# Designing a nanobody against a DUF2007 protein

A binder for this site must cover exposed hydrophobic side chains while satisfying nearby glutamates and the polar backbone of loops. The site belongs to a DUF2007 domain-containing protein from Pseudomonadota.

Target sequence: MRTVYEASNSIEAHILQGFLMQEGIATQVVGAYLQGGMGELPAQGFVRLLVGEDDYERARAAIARWEAASPLP

Starting nanobody: QVQLQESGGGLVQPGGSLRLSCIASGRISSRYDMGWFRQVPGKERTFVSGISADGRSTYYVNSVKGRFTISRDRAKNTVYLQMNSLKPEDTAVYYCAAARRHIRGEYWGQGTQVTVSS

The predicted pose of the binder on its target:
């Protein structure tokens, strides 16, 4: 397993995981700190997305398409 | 301040349906990706479904595809989760969540209980 993306938050990580899995790429989320409650402060560090070595380049290409399609306000 | 308020949970029989709502207030606007997570006691909170800020992309964990539908009404700042063909294994506390891409931090609601039992 190899880190393909470092997400800024766990919602971003899981949405991107969903996108990659819909592209046929098995993806694991690690480092997510999921607690209940409103207004929780984010933990230090990153939420990482991992893929198999054989999927790395394909996943990077898919992530680039995902980022290009997202409007940034 | 940002607040998320879930509603629509309850007790339902297997095969039944529920519709969860999440009303966002404050700075949570059409610029936030939103989603639903669920938690069974003693286990980690897990992803269920997500929807992009513009409402055009939806994402589902495999166990709920074809049964759950996420949608949003950006004018009302509200996200919905239509849950059909409910199973006992869908029993959990469901949490609404919101975040912006590339920005640290996320917001969570207080949760709403969904119980599926015969």
């Amino acid at each position: 397993m190899r880190t393909v993306y470092e997400a800024s938050n766990s919602i971003e990580a899981h949405i991107l995981q969903g996108f990659l899995m819909q592209e046929g790429i098995a993806t694991q989320v690690v480092g997510a700190y999921l607690q209940g409650g409103m207004g929780e402060l984010p933990a230090q560090g990153f939420v990482r997305l991992l893929v198999g070595e054989d999927d790395y380049e394909r996943a990077r290409a898919a992530i680039a398409r995902w980022e290009a399609a997202s409007p940034l306000p | 301040q940002v607040q998320l308020q879930e509603s629509g949970g309850g007790l339902v029989q297997p095969g039944g349906s529920l519709r969860l709502s999440c009303i966002a207030s404050g700075r949570i606007s059409s610029r936030y990706d939103m989603g639903w997570f669920r938690q069974v006691p003693g286990k980690e909170r897990t992803f269920v479904s997500g929807i992009s800020a513009d409402g055009r992309s939806t994402y589902y964990v495999n166990s709920v595809k074809g049964r759950f539908t996420i949608s949003r009404d950006r004018a009302k700042n509200t996200v919905y989760l239509q849950m059909n063909s409910l199973k006992p294994e869908d029993t959990a506390v469901y949490y609404c969540a919101a975040a912006r891409r590339h920005i640290r931090g996320e917001y969570w609601g207080q949760g709403t209980q969904v119980t599926v039992s015969s």

All structures and outcomes are computed rather than measured, with each effect resting on a prediction model's score for the interface. Numbering runs sequentially along each chain, without an antibody scheme. Substitutions are always in the binder, and each candidate is compared with the working design, the best so far.

1. Serine goes in place of Arg101 and glycine in place of Ile103, both in the CDR3 loop. Arg101 rests on target Trp66 and hydrogen-bonds to Ser70, while Ile103's backbone bonds to target Asn9. The candidate ranks lower. Glycine keeps the backbone bond, but serine loses Trp66, suggesting that reach matters at 101.

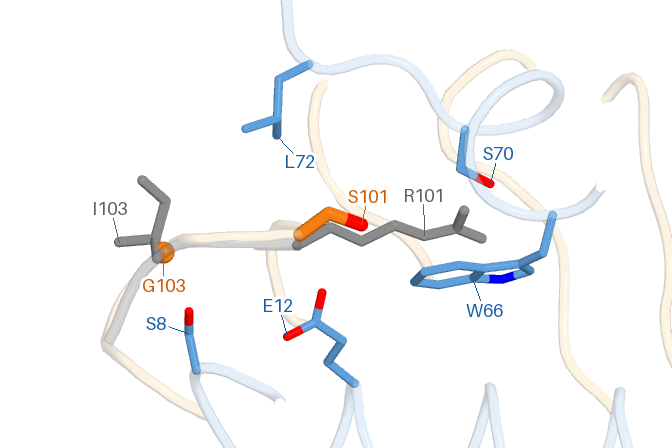
Serine 101 and glycine 103 near target Trp66 and Ser70, with old side chains gray, new ones orange and target residues blue. The close-ups each come from a single predicted structure, whose polar contacts are dashed; the discussion ignores those that don't recur across predictions.

2. Phenylalanine in place of Gly50, a CDR2 residue that grazes target Ile15, accompanies lysine in place of Arg101, the partner of target Trp66 and Ser70. Predicted affinity decreases. Lysine preserves both contacts and phenylalanine meets Ile15, but binder Trp108 leaves target Ile11. The added ring may be too bulky.

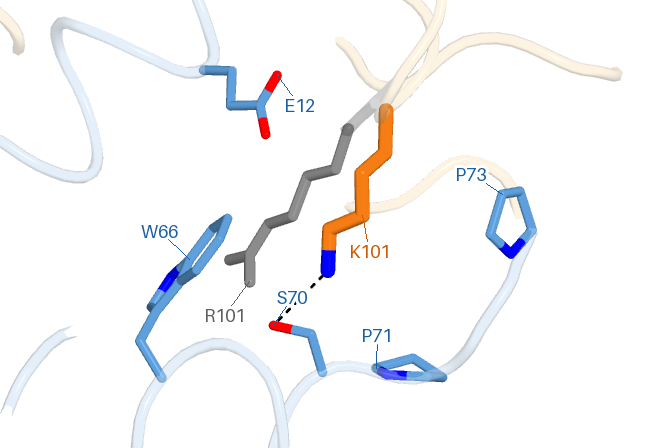
Lysine in place of Arg101, with target Trp66 and Ser70.

3. Serine goes in place of both Asp33 (CDR1) and Ala97 (CDR3), and aspartate in place of Ala99. Asp33 touches target Ile15, and both alanines touch target Ile11. The result is a predicted loss. No reliable pose emerges, though polar groups plausibly suit these isoleucines poorly.

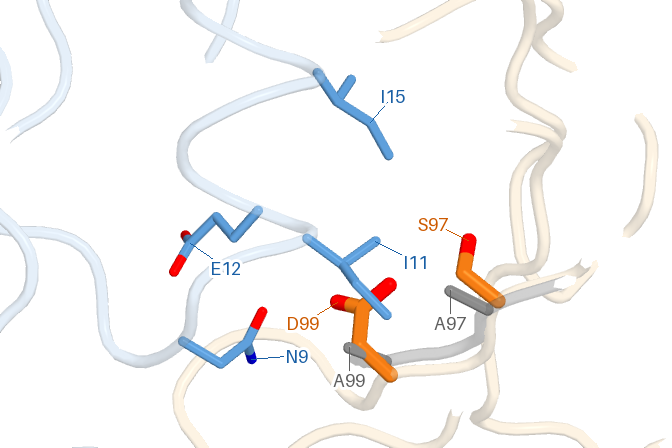
Aspartate 99 and serine 97, with target Asn9 and Ile11.

4. This candidate has tyrosine in place of Ile51, valine in place of Asp54 and tyrosine in place of Glu106. The first two hardly reach the target, whereas Glu106 lies against target Asn9 through Ile11 and hydrogen-bonds to Ser10. It is inferior by the score. Val54 reaches target Ala69 and Ser70, and Tyr106 bonds to target Gln35, perhaps too little to repay the lost Ser10 bonds.

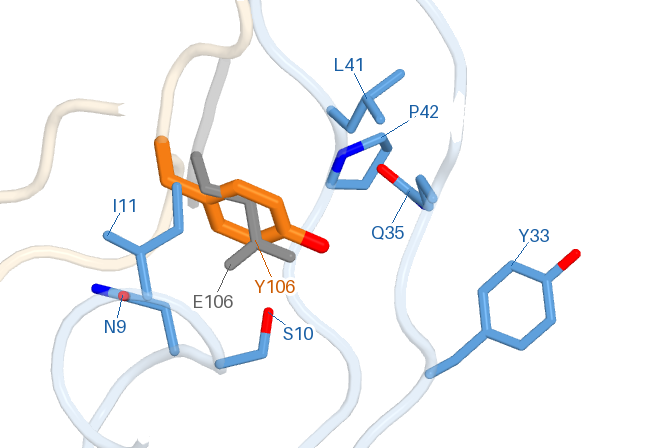
Tyrosine in place of Glu106, with target Ser10 and Gln35.

5. Leucine in place of Gly50, near target Ile15, joins glutamate in place of Ile103 and valine in place of Glu106, which bond to target Asn9 and Ser10 respectively. The set is predicted to be deleterious. Leucine covers target Ile11, His14 and Ile15, and the Asn9 bond survives. Valine's side chain cannot hydrogen-bond to Ser10, a likely cost.

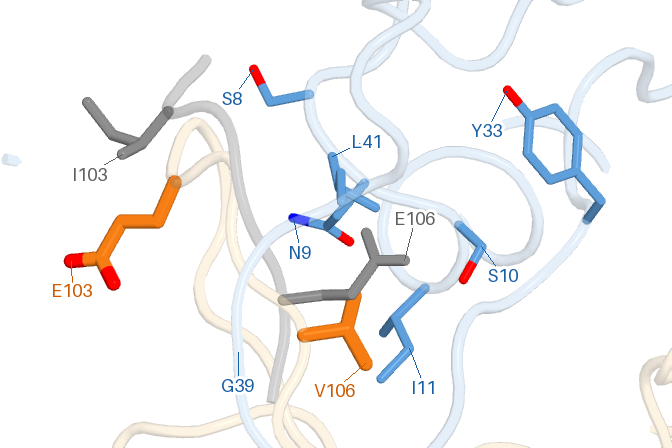
Valine 106 and glutamate 103, with target Asn9 and Ser10.

6. Aspartate goes in place of both Arg101 and His102, and glycine in place of Ile103. This stretch contacts target Trp66 and Ser70 and, through its backbone, Glu12 and Asn9. The candidate ranks far lower. Its pose is uncertain, but two new carboxylates could be repelled by target Glu12 and Glu67.

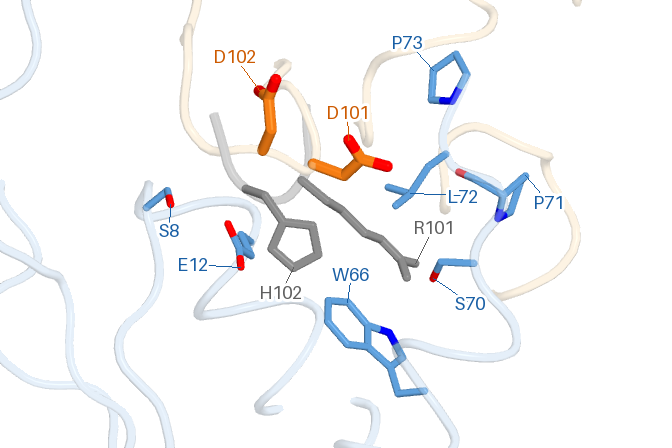
Aspartates 101 and 102 laid onto the earlier design's pose, with target Glu12 and Trp66.

7. Lysine in place of His102 comes with threonine in place of both Ile103 and Glu106. The originals bond to target Glu12, Asn9 and Ser10, respectively. Predicted affinity decreases. Lysine gains a salt bridge to target Glu67, but Thr106 holds only Ser10's backbone, and framework contacts with target Leu34 and Ile11 are lost. These losses may outweigh the new ion pair.

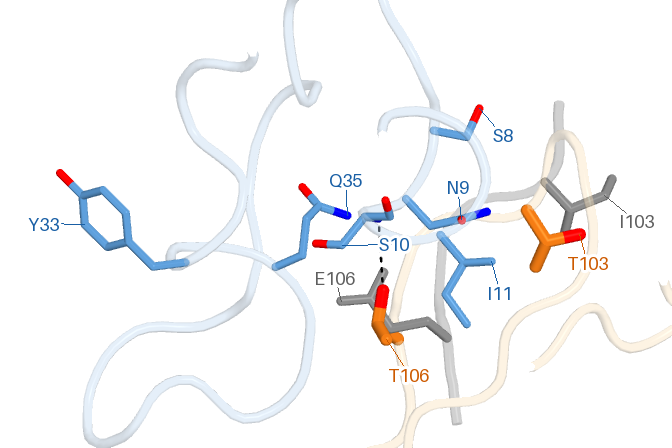
Threonines 106 and 103, with target Asn9, Ser10 and Ile11.

8. Leucine goes in place of Arg101, which contacts target Trp66 and Ser70, and tyrosine in place of Arg104, which bonds to target Gly45's backbone. The pair is inferior by the score. Leucine settles against target Glu12 and tyrosine against Leu41 and Gly45. Packing apparently fails to replace the arginines' hydrogen bonds or charge.

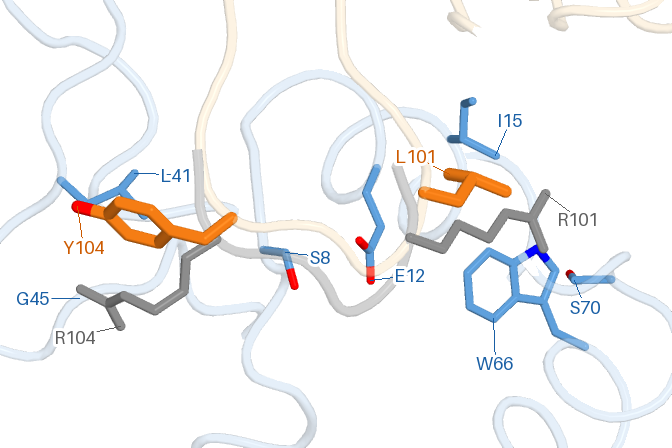
Tyrosine 104 and leucine 101, with target Glu12, Leu41 and Gly45.

9. Proline in place of Gly50, which skims target Ile15, is paired with lysine in place of Arg101, beside target Trp66 and Ser70. This is a predicted gain and becomes the working design. Proline sits against target His14 and Ile15, and the pose shifts: binder Tyr59 reaches target Gln17 and Met21, and binder His102 bonds to target Glu67. Candidate 2 has the same lysine, so proline is favored over phenylalanine, probably for its compactness.

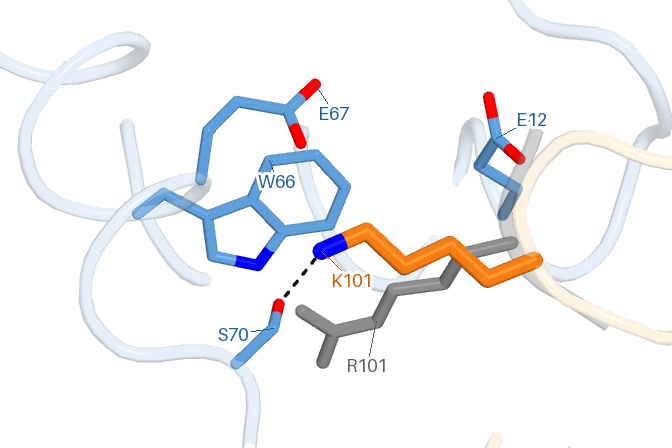
Lysine in place of Arg101, with target Trp66, Glu67 and Ser70.

10. In CDR1, proline goes in place of Asp33, which touches target Ile15, and phenylalanine in place of Met34, which brushes target Ile11. The predicted loss is large. Proline contacts Ile11 instead, and binder His102 loses its bonds to target Ser8, Glu12 and Glu67. Reshaping CDR1 may displace the neighboring CDR3.

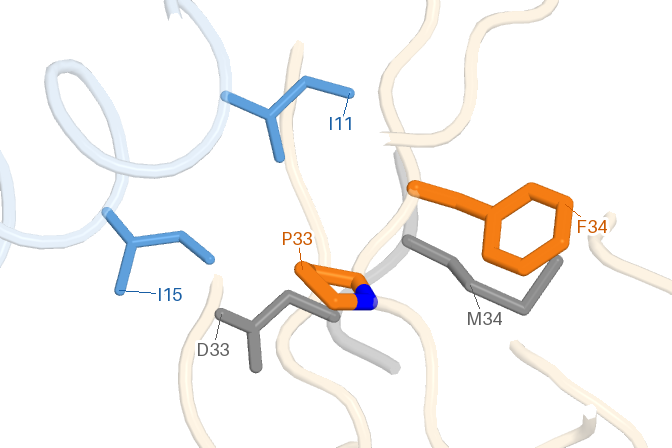
Proline 33 and phenylalanine 34, with target Ile11 and Ile15.

11. Glutamate goes in place of Pro50, which lies against target His14 and Ile15, and arginine in place of His102, which bonds to target Ser8, Glu12 and Glu67. Predicted affinity decreases sharply. Without a dependable pose the cause is unclear, although burying a charge against Ile15 would probably be costly.

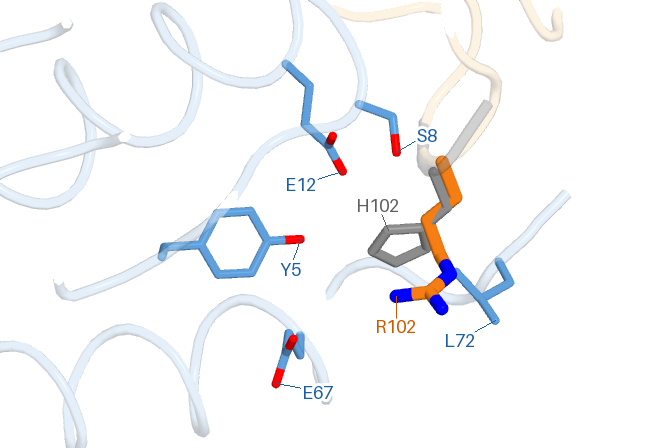
Arginine in place of His102, with target Glu12 and Glu67.

12. Asparagine in place of Arg31, marginally touching target Pro73, joins glycine in place of Pro50 and aspartate in place of His102. Pro50 covers target His14 and Ile15, and His102 bonds to target Ser8, Glu12 and Glu67. The candidate is far inferior by the score. The pose moves and none of the new residues keeps steady contact, suggesting that two anchors are lost together.

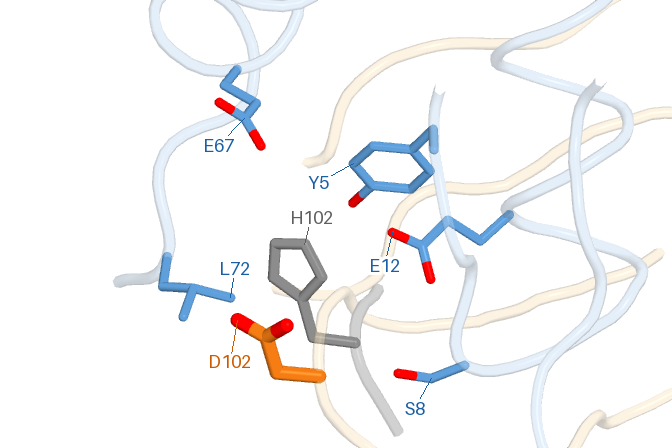
Aspartate in place of His102, with target Ser8, Glu12 and Glu67.

13. Histidine goes in place of Arg104, which contacts target Ser8 and Gly45, and aspartate in place of Gly105, which scarcely meets target Ser8 and Asn9. The pair ranks lower. Histidine keeps both partners and adds target Phe46, while aspartate finds no stable partner. The contacts do not explain the loss.

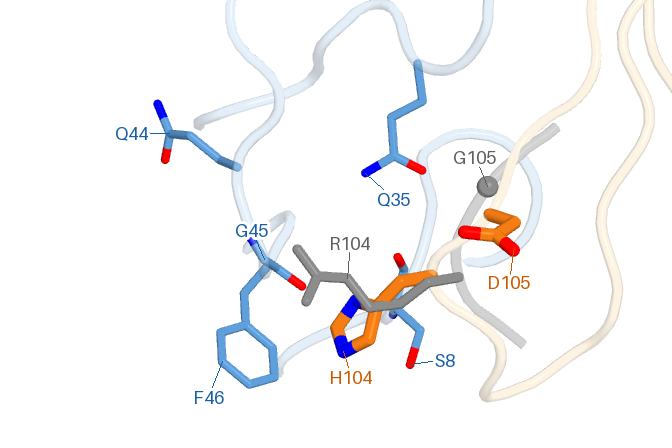
Histidine 104 and aspartate 105, with target Ser8, Gly45 and Phe46.

14. Valine goes in place of Pro50, serine in place of Ile103 and arginine in place of Gly105. Pro50 touches target His14 and Ile15, Ile103's backbone bonds to target Asn9, and Gly105 makes little contact. Predicted affinity increases, and all three enter the working design. Valine and serine preserve those contacts in a shifted pose, while arginine forms a salt bridge with target Glu40. That pairing plausibly helps, though no substitution is tested alone.

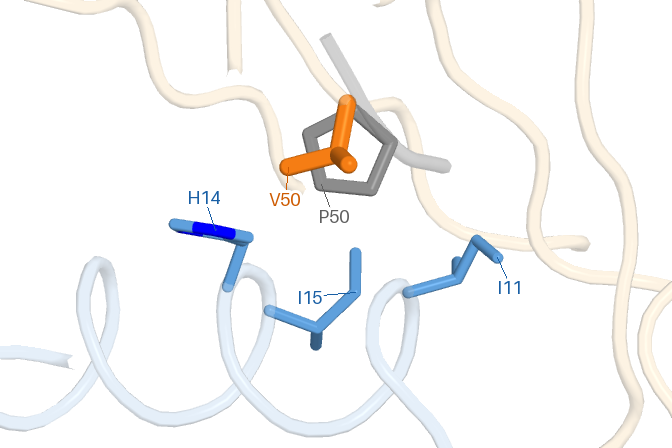
Valine in place of Pro50, with target Ile11, His14 and Ile15.

15. Glycine goes in place of both Ser103 and Tyr107, and tyrosine in place of Arg105. Ser103 bonds to target Asn9, and the other two hold target Glu40. The combination is predicted to be deleterious. The Asn9 bond persists and Tyr105 lies along target Glu40 through Pro42, but Glu40 loses its salt bridge and hydrogen bond, the probable cost.

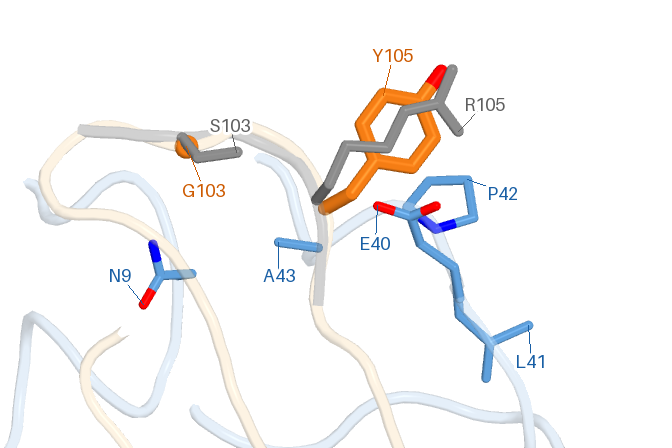
Tyrosine 105 and glycine 103, with target Asn9 and Glu40.

16. Asparagine goes in place of Asp33, which rests on target Ile15, and arginine in place of Ser52, which only brushes it. The candidate ranks lower. Both new residues contact Ile15, and arginine bonds to target Ser70. However, binder Val50 leaves target His14 and binder Tyr59 trades target Gln17 and Met21 for Ile15 and Phe19, possibly a poorer fit on this helix.

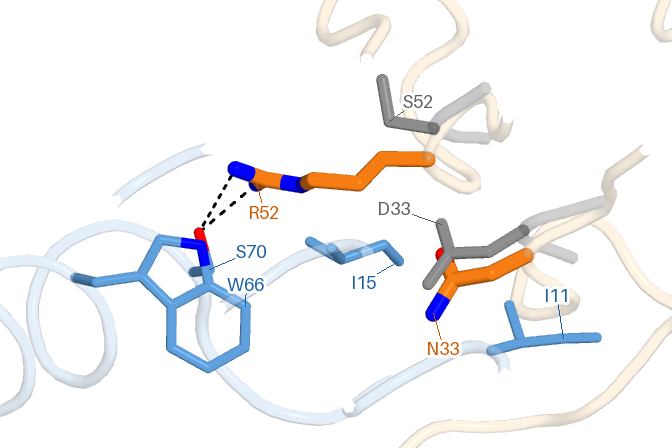
Arginine 52 and asparagine 33, with target Ile15 and Ser70.

17. Threonine in place of Ala98, which grazes target Ile11, accompanies lysine in place of His102 and glutamine in place of Tyr107. His102 bonds to target Glu12 and Glu67, and Tyr107 to target Glu40. A predicted loss follows. Lysine forms a salt bridge with Glu12 but misses Glu67, glutamine has no steady partner, and binder Lys101 loses its packing against target Trp66 and Ser70. The new bridge seems insufficient compensation.

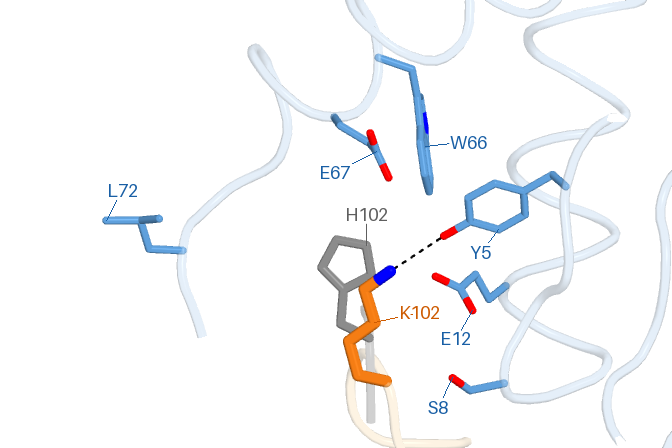
Lysine in place of His102, with target Tyr5, Glu12 and Glu67.

The best design is candidate 14, carrying Val50, Lys101, Ser103 and Arg105. It ranks far higher than the start, and its predicted interface is moderately confident.

Final sequence: QVQLQESGGGLVQPGGSLRLSCIASGRISSRYDMGWFRQVPGKERTFVSVISADGRSTYYVNSVKGRFTISRDRAKNTVYLQMNSLKPEDTAVYYCAAARKHSRREYWGQGTQVTVSS

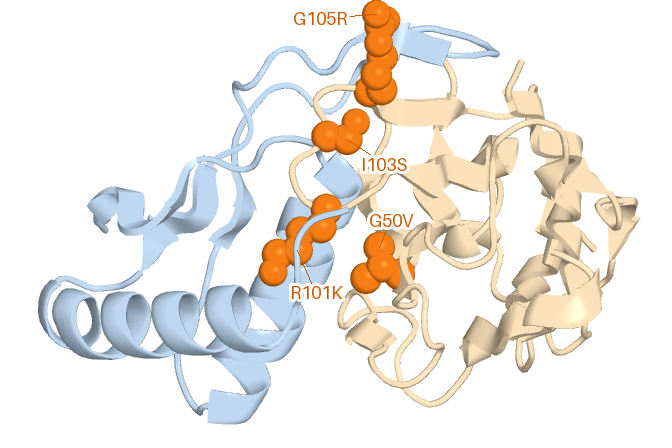
The final complex, with the target pale blue, the binder pale orange and side chains that differ from the start as orange spheres.

The predictions favor a compact nonpolar residue, valine or proline, at binder position 50 against target His14 and Ile15, with alanines at 97 and 99 over target Ile11. CDR3 supplies most of the polar contacts. A long, positive side chain at 101 reaches target Trp66 and Ser70, histidine at 102 bonds to target Glu12 and Glu67, and glutamate at 106 holds target Ser10. Arginine at 105 and tyrosine at 107 share target Glu40. Position 103 bonds through its backbone, so its side chain appears less constrained.

Because substitutions come in groups, these preferences are inferences. The predictions argue against an aromatic ring or acid at 50, new acids in CDR3, and giving up the hydrogen bonds at 101, 102, 106 or 107 for extra packing or a salt bridge elsewhere.